The starting design is a 116-residue nanobody (VHH) modelled against a putative pterin-4-alpha-carbinolamine dehydratase, where it lies across helices and along the N-terminal loop.

Target sequence: MSGILAPEELTEALKRLPGWSGDGEGIERTAELPGFATAIAVVDRVAAIAEQLDHHPDIDIRWRTLTFRCSTHSAGGVTARDLDLAARIEEVLAGVS

Starting nanobody: QVQLQESGGGLVQAGGSLRLSCAASGNTDSIILMGWYRQAPGKEREFVAGIYGGIILYADSVKGRFTISRDNAKNTVYLQMNSLKPEDTAVYYCAAQLRTADYNYWGQGTQVTVSS

Modelled complex:
Amino acid sequence: MSGILAPEELTEALKRLPGWSGDGEGIERTAELPGFATAIAVVDRVAAIAEQLDHHPDIDIRWRTLTFRCSTHSAGGVTARDLDLAARIEEVLAGVS
Amino acid sequence: QVQLQESGGGLVQAGGSLRLSCAASGNTDSIILMGWYRQAPGKEREFVAGIYGGIILYADSVKGRFTISRDNAKNTVYLQMNSLKPEDTAVYYCAAQLRTADYNYWGQGTQVTVSS
């Protein structure tokens, strides 16, 4: 059985992750940082976490605006691994504001 | 490499209560989700309640009637079901997802039957 979250399960989970949006195909978070150096520092911290989890987001860097996109491609959708990664990304973002 | 053992199902009259248990063994430190799902005859398996770390989620159909809790010392998750209705009749499955896997581990299921 795949670990893809049920639609209602994901809807309830996103209520606990303000700033994140999406559907069963993927979830994403966009954040604007104080500057480019800070944005790159956030990316580096997220990269270390992703390596520890062996689960990686897509990262789009546009100057000081970051977009993180999370999905479990091997399962074909959003799983609890994506929620775990999203929560860790929020901790990093909270630490720089 | 997680095993889930469910217990506590049975027959109860409408308005009654039951408490389901799901004991986890094996690689329990990697669990990031434990939850309950149910499947009635002829219907799809549906989400009931789940614990994602410290976050607790409920399906709308059970909010206010069911309570999920966890005993970390026993690696056991409970589902307290109050004010049961005939439409709660289903096989209830415990599920877990590990941080390192993209699929769920499932228990064998326990039957809950609510008579009118």

Numbering is sequential along each chain. In CDR1, I32 and L33 cover target A80. CDR2 follows the target helix bearing E9, E12, A13 and R16, with binder Y52 and framework Y37 both hydrogen bonding to E9. CDR3 pairs its backbone with target M1 and G3 and also reaches S74, A80 and R81. All structures and effects on binding described here are computed, not measured. Each mutant is compared with the parent sequence, the best design up to that point.

L98Y ranks far worse than the starting design. Binder L98, in CDR3, only grazes target R81, and the mutant has no reliable pose, so the contacts do not explain the loss.

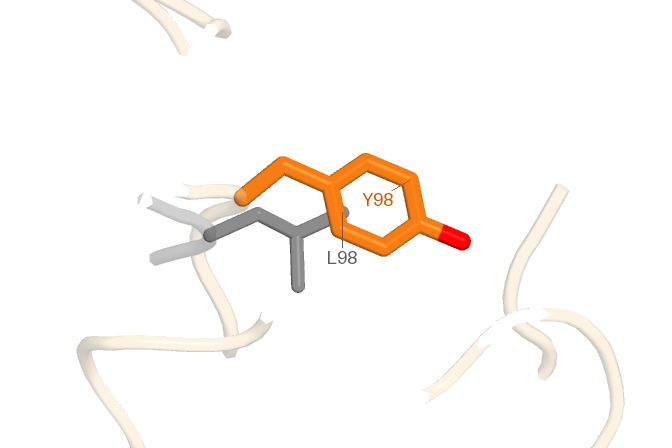
Binder substitution L98Y, with the old side chain gray and the new one orange; target residues, blue in close-ups, are too distant to appear here. Here and below, any dashes link polar atoms that lie close in one sampled model; the text follows the consensus of the predictions, so the two can differ.

I55Y/L57Y is predicted to be very harmful. In the parent sequence, I55 rests against target R16 and L57 against target E12 and A13. The mutant cannot be placed with confidence, perhaps because two aromatic rings fit poorly along this helix.

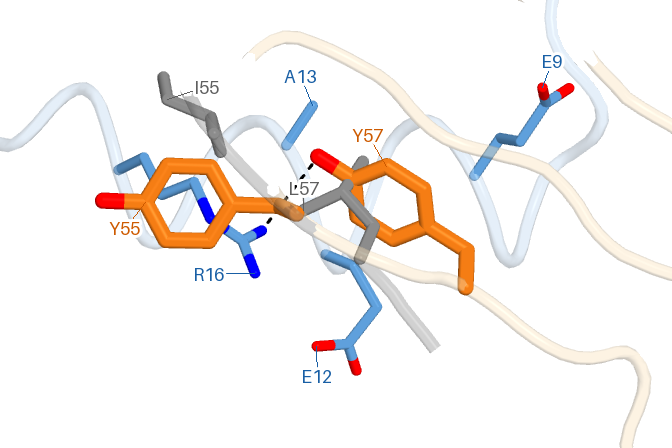
Binder I55Y/L57Y beside target E9, E12, A13 and R16.

L33I/R99L/N104D is far inferior by the score. Originally, binder L33 contacts target A80, R99 meets target L53 and bonds through its backbone to R81, and N104 pairs with the backbone of target M1. No dependable pose emerges, and no single substitution can be blamed.

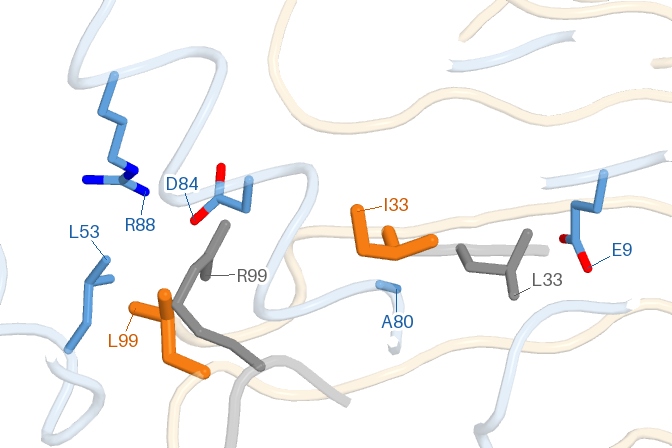
Binder L33I and R99L with target E9, L53, A80, D84 and R88.

G53S ranks better and enters the parent sequence. The CDR2 glycine has no stable target contact, whereas serine hydrogen bonds to target D84. A small hydroxyl donor within reach of a carboxylate plausibly accounts for the gain.

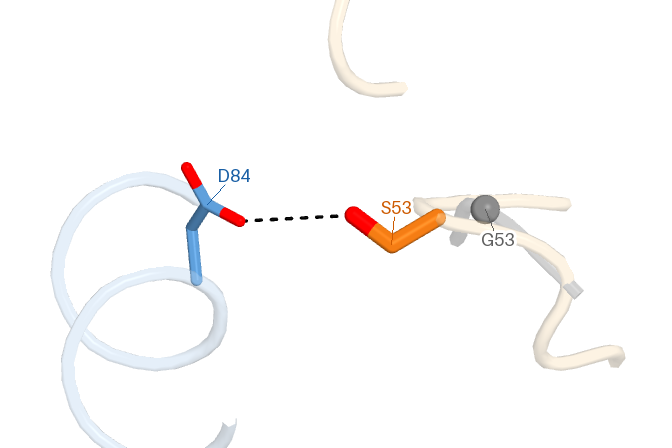
Binder G53S beside target D84.

Y52S/I55F/D102E ranks far worse, with an uncertain pose. In the parent sequence, Y52 touches target L83 and I55 touches target R16, while D102 bonds to target G3 and S74, contacts T72 and forms a salt bridge with R81. Glutamate keeps the charge, but its extra length may upset this network; either CDR2 substitution could also contribute.

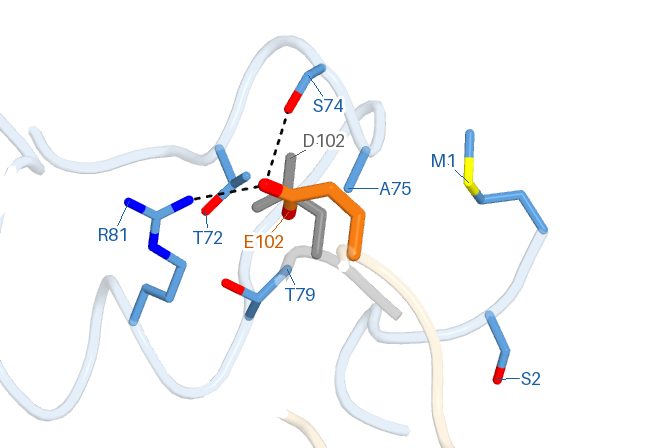
Binder D102E among target M1, S2, T72, S74, A75, T79 and R81.

Y58E/Q97R is predicted to be strongly harmful. Binder Y58 only brushes target E12, and Q97 hydrogen bonds to the backbone of target A80. The mutant gives no trustworthy placement, so repulsion from target E12 and loss of the glutamine bond remain conjectures.

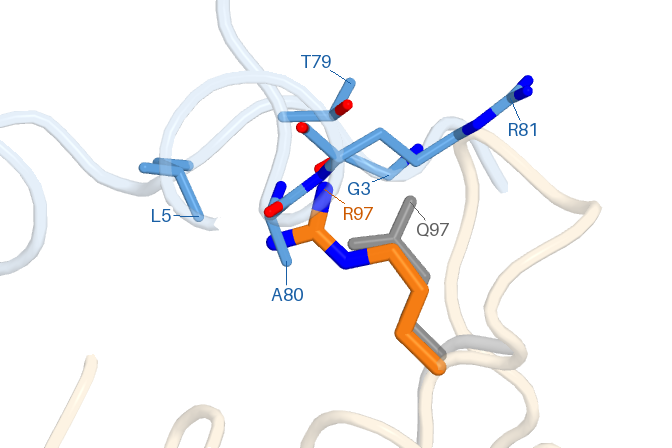
Binder Q97R, laid onto the earlier design's pose, with target G3, L5, T79, A80 and R81.

I32G/Y58D/D102N also ranks far worse, without a convincing pose. It removes the binder side chain that covers target A80 and R81, adds an acid near target E12, and neutralizes the aspartate paired with R81. Any of these could be costly.

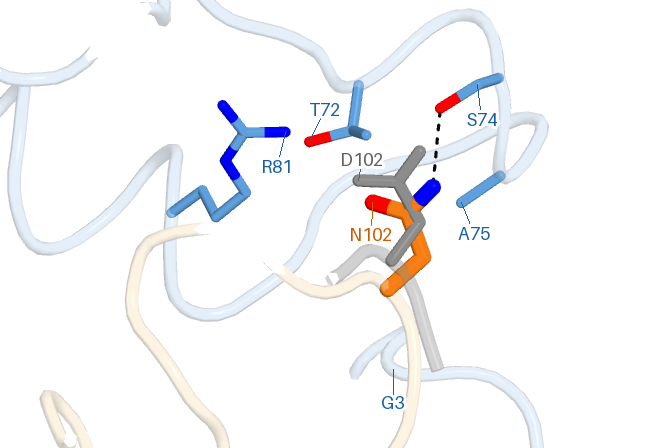
Binder D102N with target G3, T72, S74, A75 and R81.

I55M is predicted to be helpful and is carried forward. Like isoleucine, methionine lies against target R16, but it also reaches target L83. Its longer, flexible, nonpolar chain appears well suited to spanning the two helices.

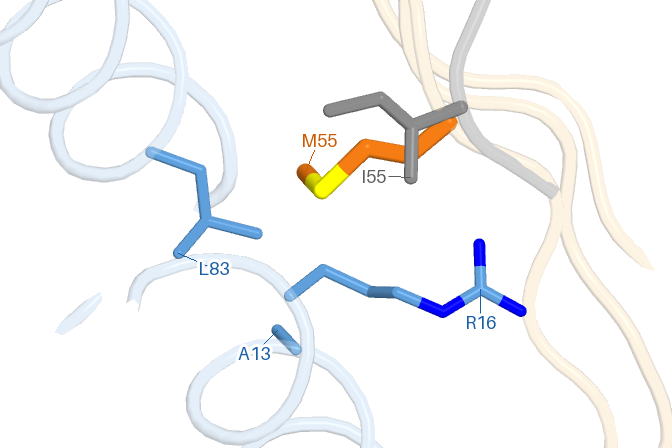
Binder I55M with target A13, R16 and L83.

L33F/Y52M is predicted to be harmless but no improvement, so the parent sequence stays. Binder position 33 shifts from target A80 to E9. Position 52 keeps target L83 but gives up A80 and E9, including the hydrogen bond. Binder Y37 also loses its packing against E9, while at target D84, I32 gains a contact and S53 recovers a hydrogen bond absent from the parent model. These changes may roughly cancel.

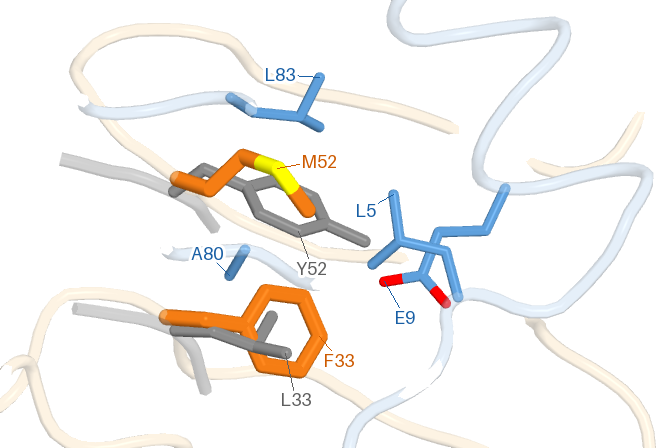
Binder L33F/Y52M with target L5, E9, A80 and L83.

M55W/I56Y/L57W is far inferior by the score. The parent residues fit along target E12, A13, R16 and L83, with binder I56 bonding to R16 through its backbone. The mutant has no reliable pose, which suggests that three consecutive aromatics are too bulky here.

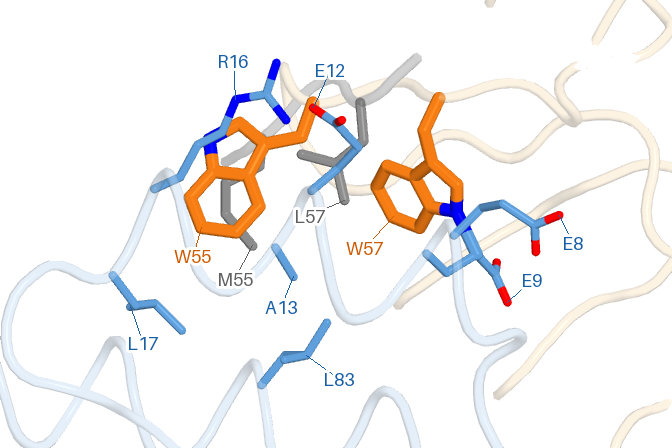
Binder M55W and L57W with target E8, E9, E12, A13, R16, L17 and L83.

I56P/Y58F ranks worse. Proline retains the backbone hydrogen bond to target R16, and phenylalanine skims target E12 just as tyrosine does. The contacts leave the decline unexplained, although proline may strain the CDR2 backbone.

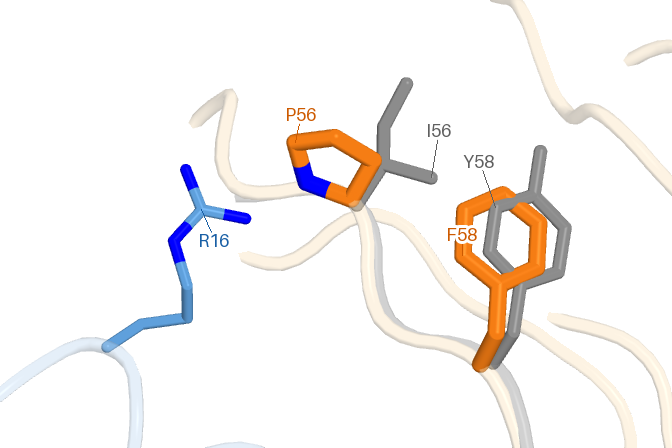
Binder I56P/Y58F near target R16.

Y52I/G54V is superior by the score and becomes the parent sequence. Isoleucine keeps the nonpolar contacts with target A80 and L83 but loses those with E9, hydrogen bond included. Position 54 has no consistent target contact before or after, yet neighbouring S53 regains its bond to target D84. The pair may settle the loop favorably, though their contributions cannot be separated.

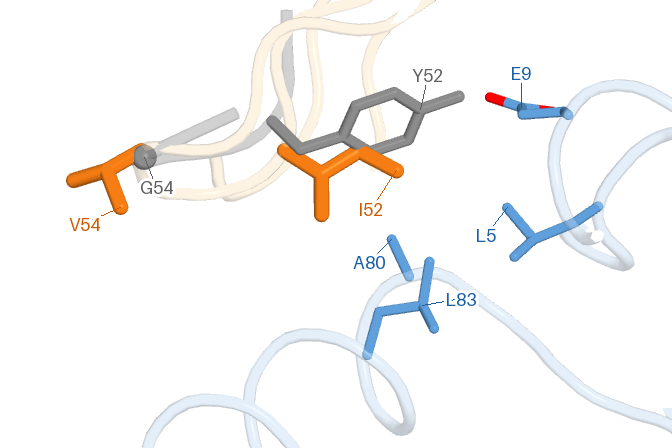
Binder Y52I/G54V with target L5, E9, A80 and L83.

L57E/D102E is predicted to be very harmful, and its pose is unresolved. Binder L57 sits against target E12 and A13, where a glutamate would probably be repelled. Binder D102 bonds to target G3, S74 and A75, an arrangement that may need the shorter acid.

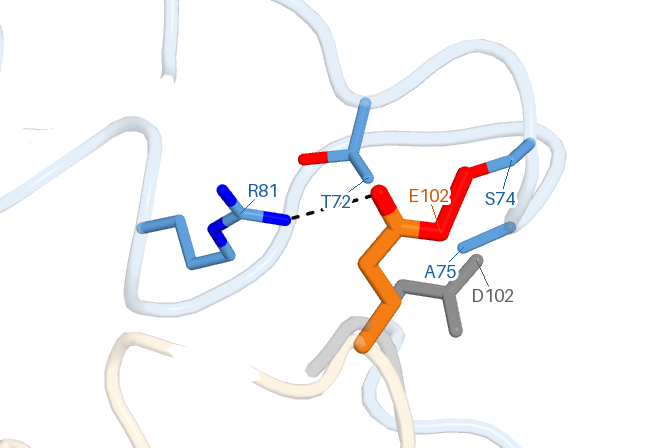
Binder D102E with target T72, S74, A75 and R81.

I32F/I56F ranks far worse. Binder position 32 keeps target A80 but exchanges R81 for D84, and position 56 retains its backbone bond to target R16. Binder S53 loses its bond to D84, and Y103 its contact with target S2. Added bulk may be displacing other parts of the interface.

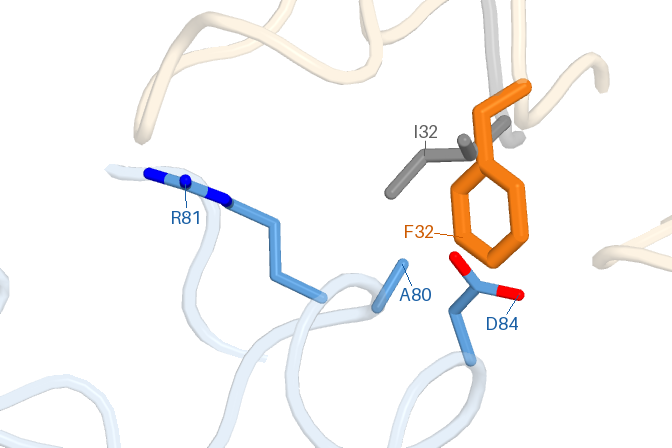
Binder I32F with target A80, R81 and D84.

L57I/Q97F/T100P is inferior by the score. Binder I57 preserves the contacts with target E12 and A13, and P100 just reaches target R81, where threonine has no steady contact. At position 97, hydrogen bonds to the backbone of target G3 and A80 give way to ring contacts with G3, T79, A80 and R81. Binder R99 and N104 lose their backbone bonds to the target, and I52 leaves A80. The new packing apparently fails to repay these losses.

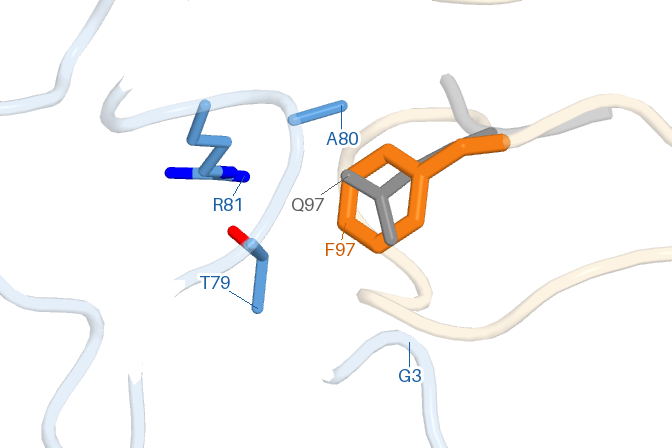
Binder Q97F with target G3, T79, A80 and R81.

T28I/L33K/I52Y ranks better and is kept. Binder K33 retains leucine's contact with target A80 and adds a salt bridge to E9. The restored Y52 gives up A80, keeps L83 and again hydrogen bonds to E9, while position 28 still makes no stable contact. Binder V54 now meets target A87, M55 meets A13, and Q97 bonds to T79, although S53 loses its bond to D84. Fuller pairing of target E9 is a likely source of the gain, but no substitution is tested alone.

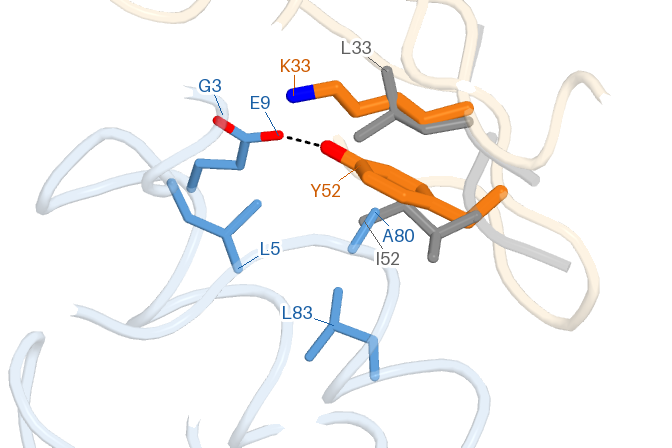
Binder L33K and I52Y with target G3, L5, E9, A80 and L83.

The best design overall is therefore T28I/L33K/G53S/G54V/I55M. It ranks far better than the start, and its interface is predicted with confidence.

Final nanobody: QVQLQESGGGLVQAGGSLRLSCAASGNIDSIIKMGWYRQAPGKEREFVAGIYSVMILYADSVKGRFTISRDNAKNTVYLQMNSLKPEDTAVYYCAAQLRTADYNYWGQGTQVTVSS

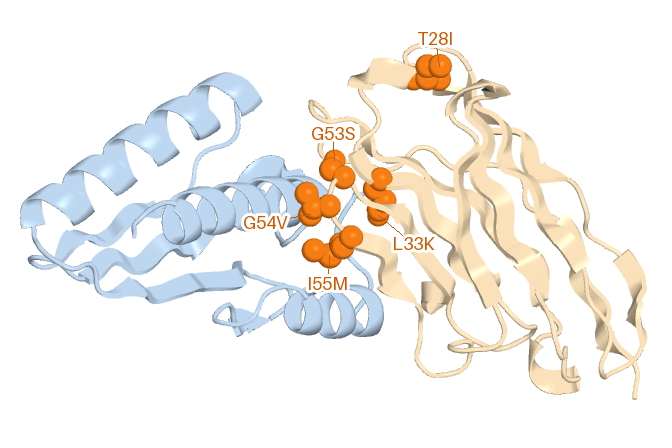
The whole final complex, with the target pale blue, the binder pale orange and side chains that differ from the start as orange spheres.

The predictions favor a binder that surrounds target E9 with hydrogen bond donors and a positive charge, here Y37, Y52 and K33, supported by F47. Position 52 has some latitude, since methionine and isoleucine also reach target L83 in mutants that hold level or improve. The rest of CDR2 is best served by serine at 53, although its bond to target D84 is intermittent and absent from the final model, and by aliphatic side chains: V54 against target A87, M55 against A13, R16 and L17, and L57 against E12, A13 and R16. Binder I32 covers target A80 and R81. In CDR3, the favored designs keep polar Q97, the short acid D102 and the backbone bonds to target M1, G3 and R81.

The predictions disfavor tyrosine at binder position 98. They also disfavor mutants with aromatics at 32, 55 to 57 or 97, acids at 57 or 58 near target E12, prolines at 56 or 100, or a replacement for D102, although each of those cautions rests on substitutions made in combination.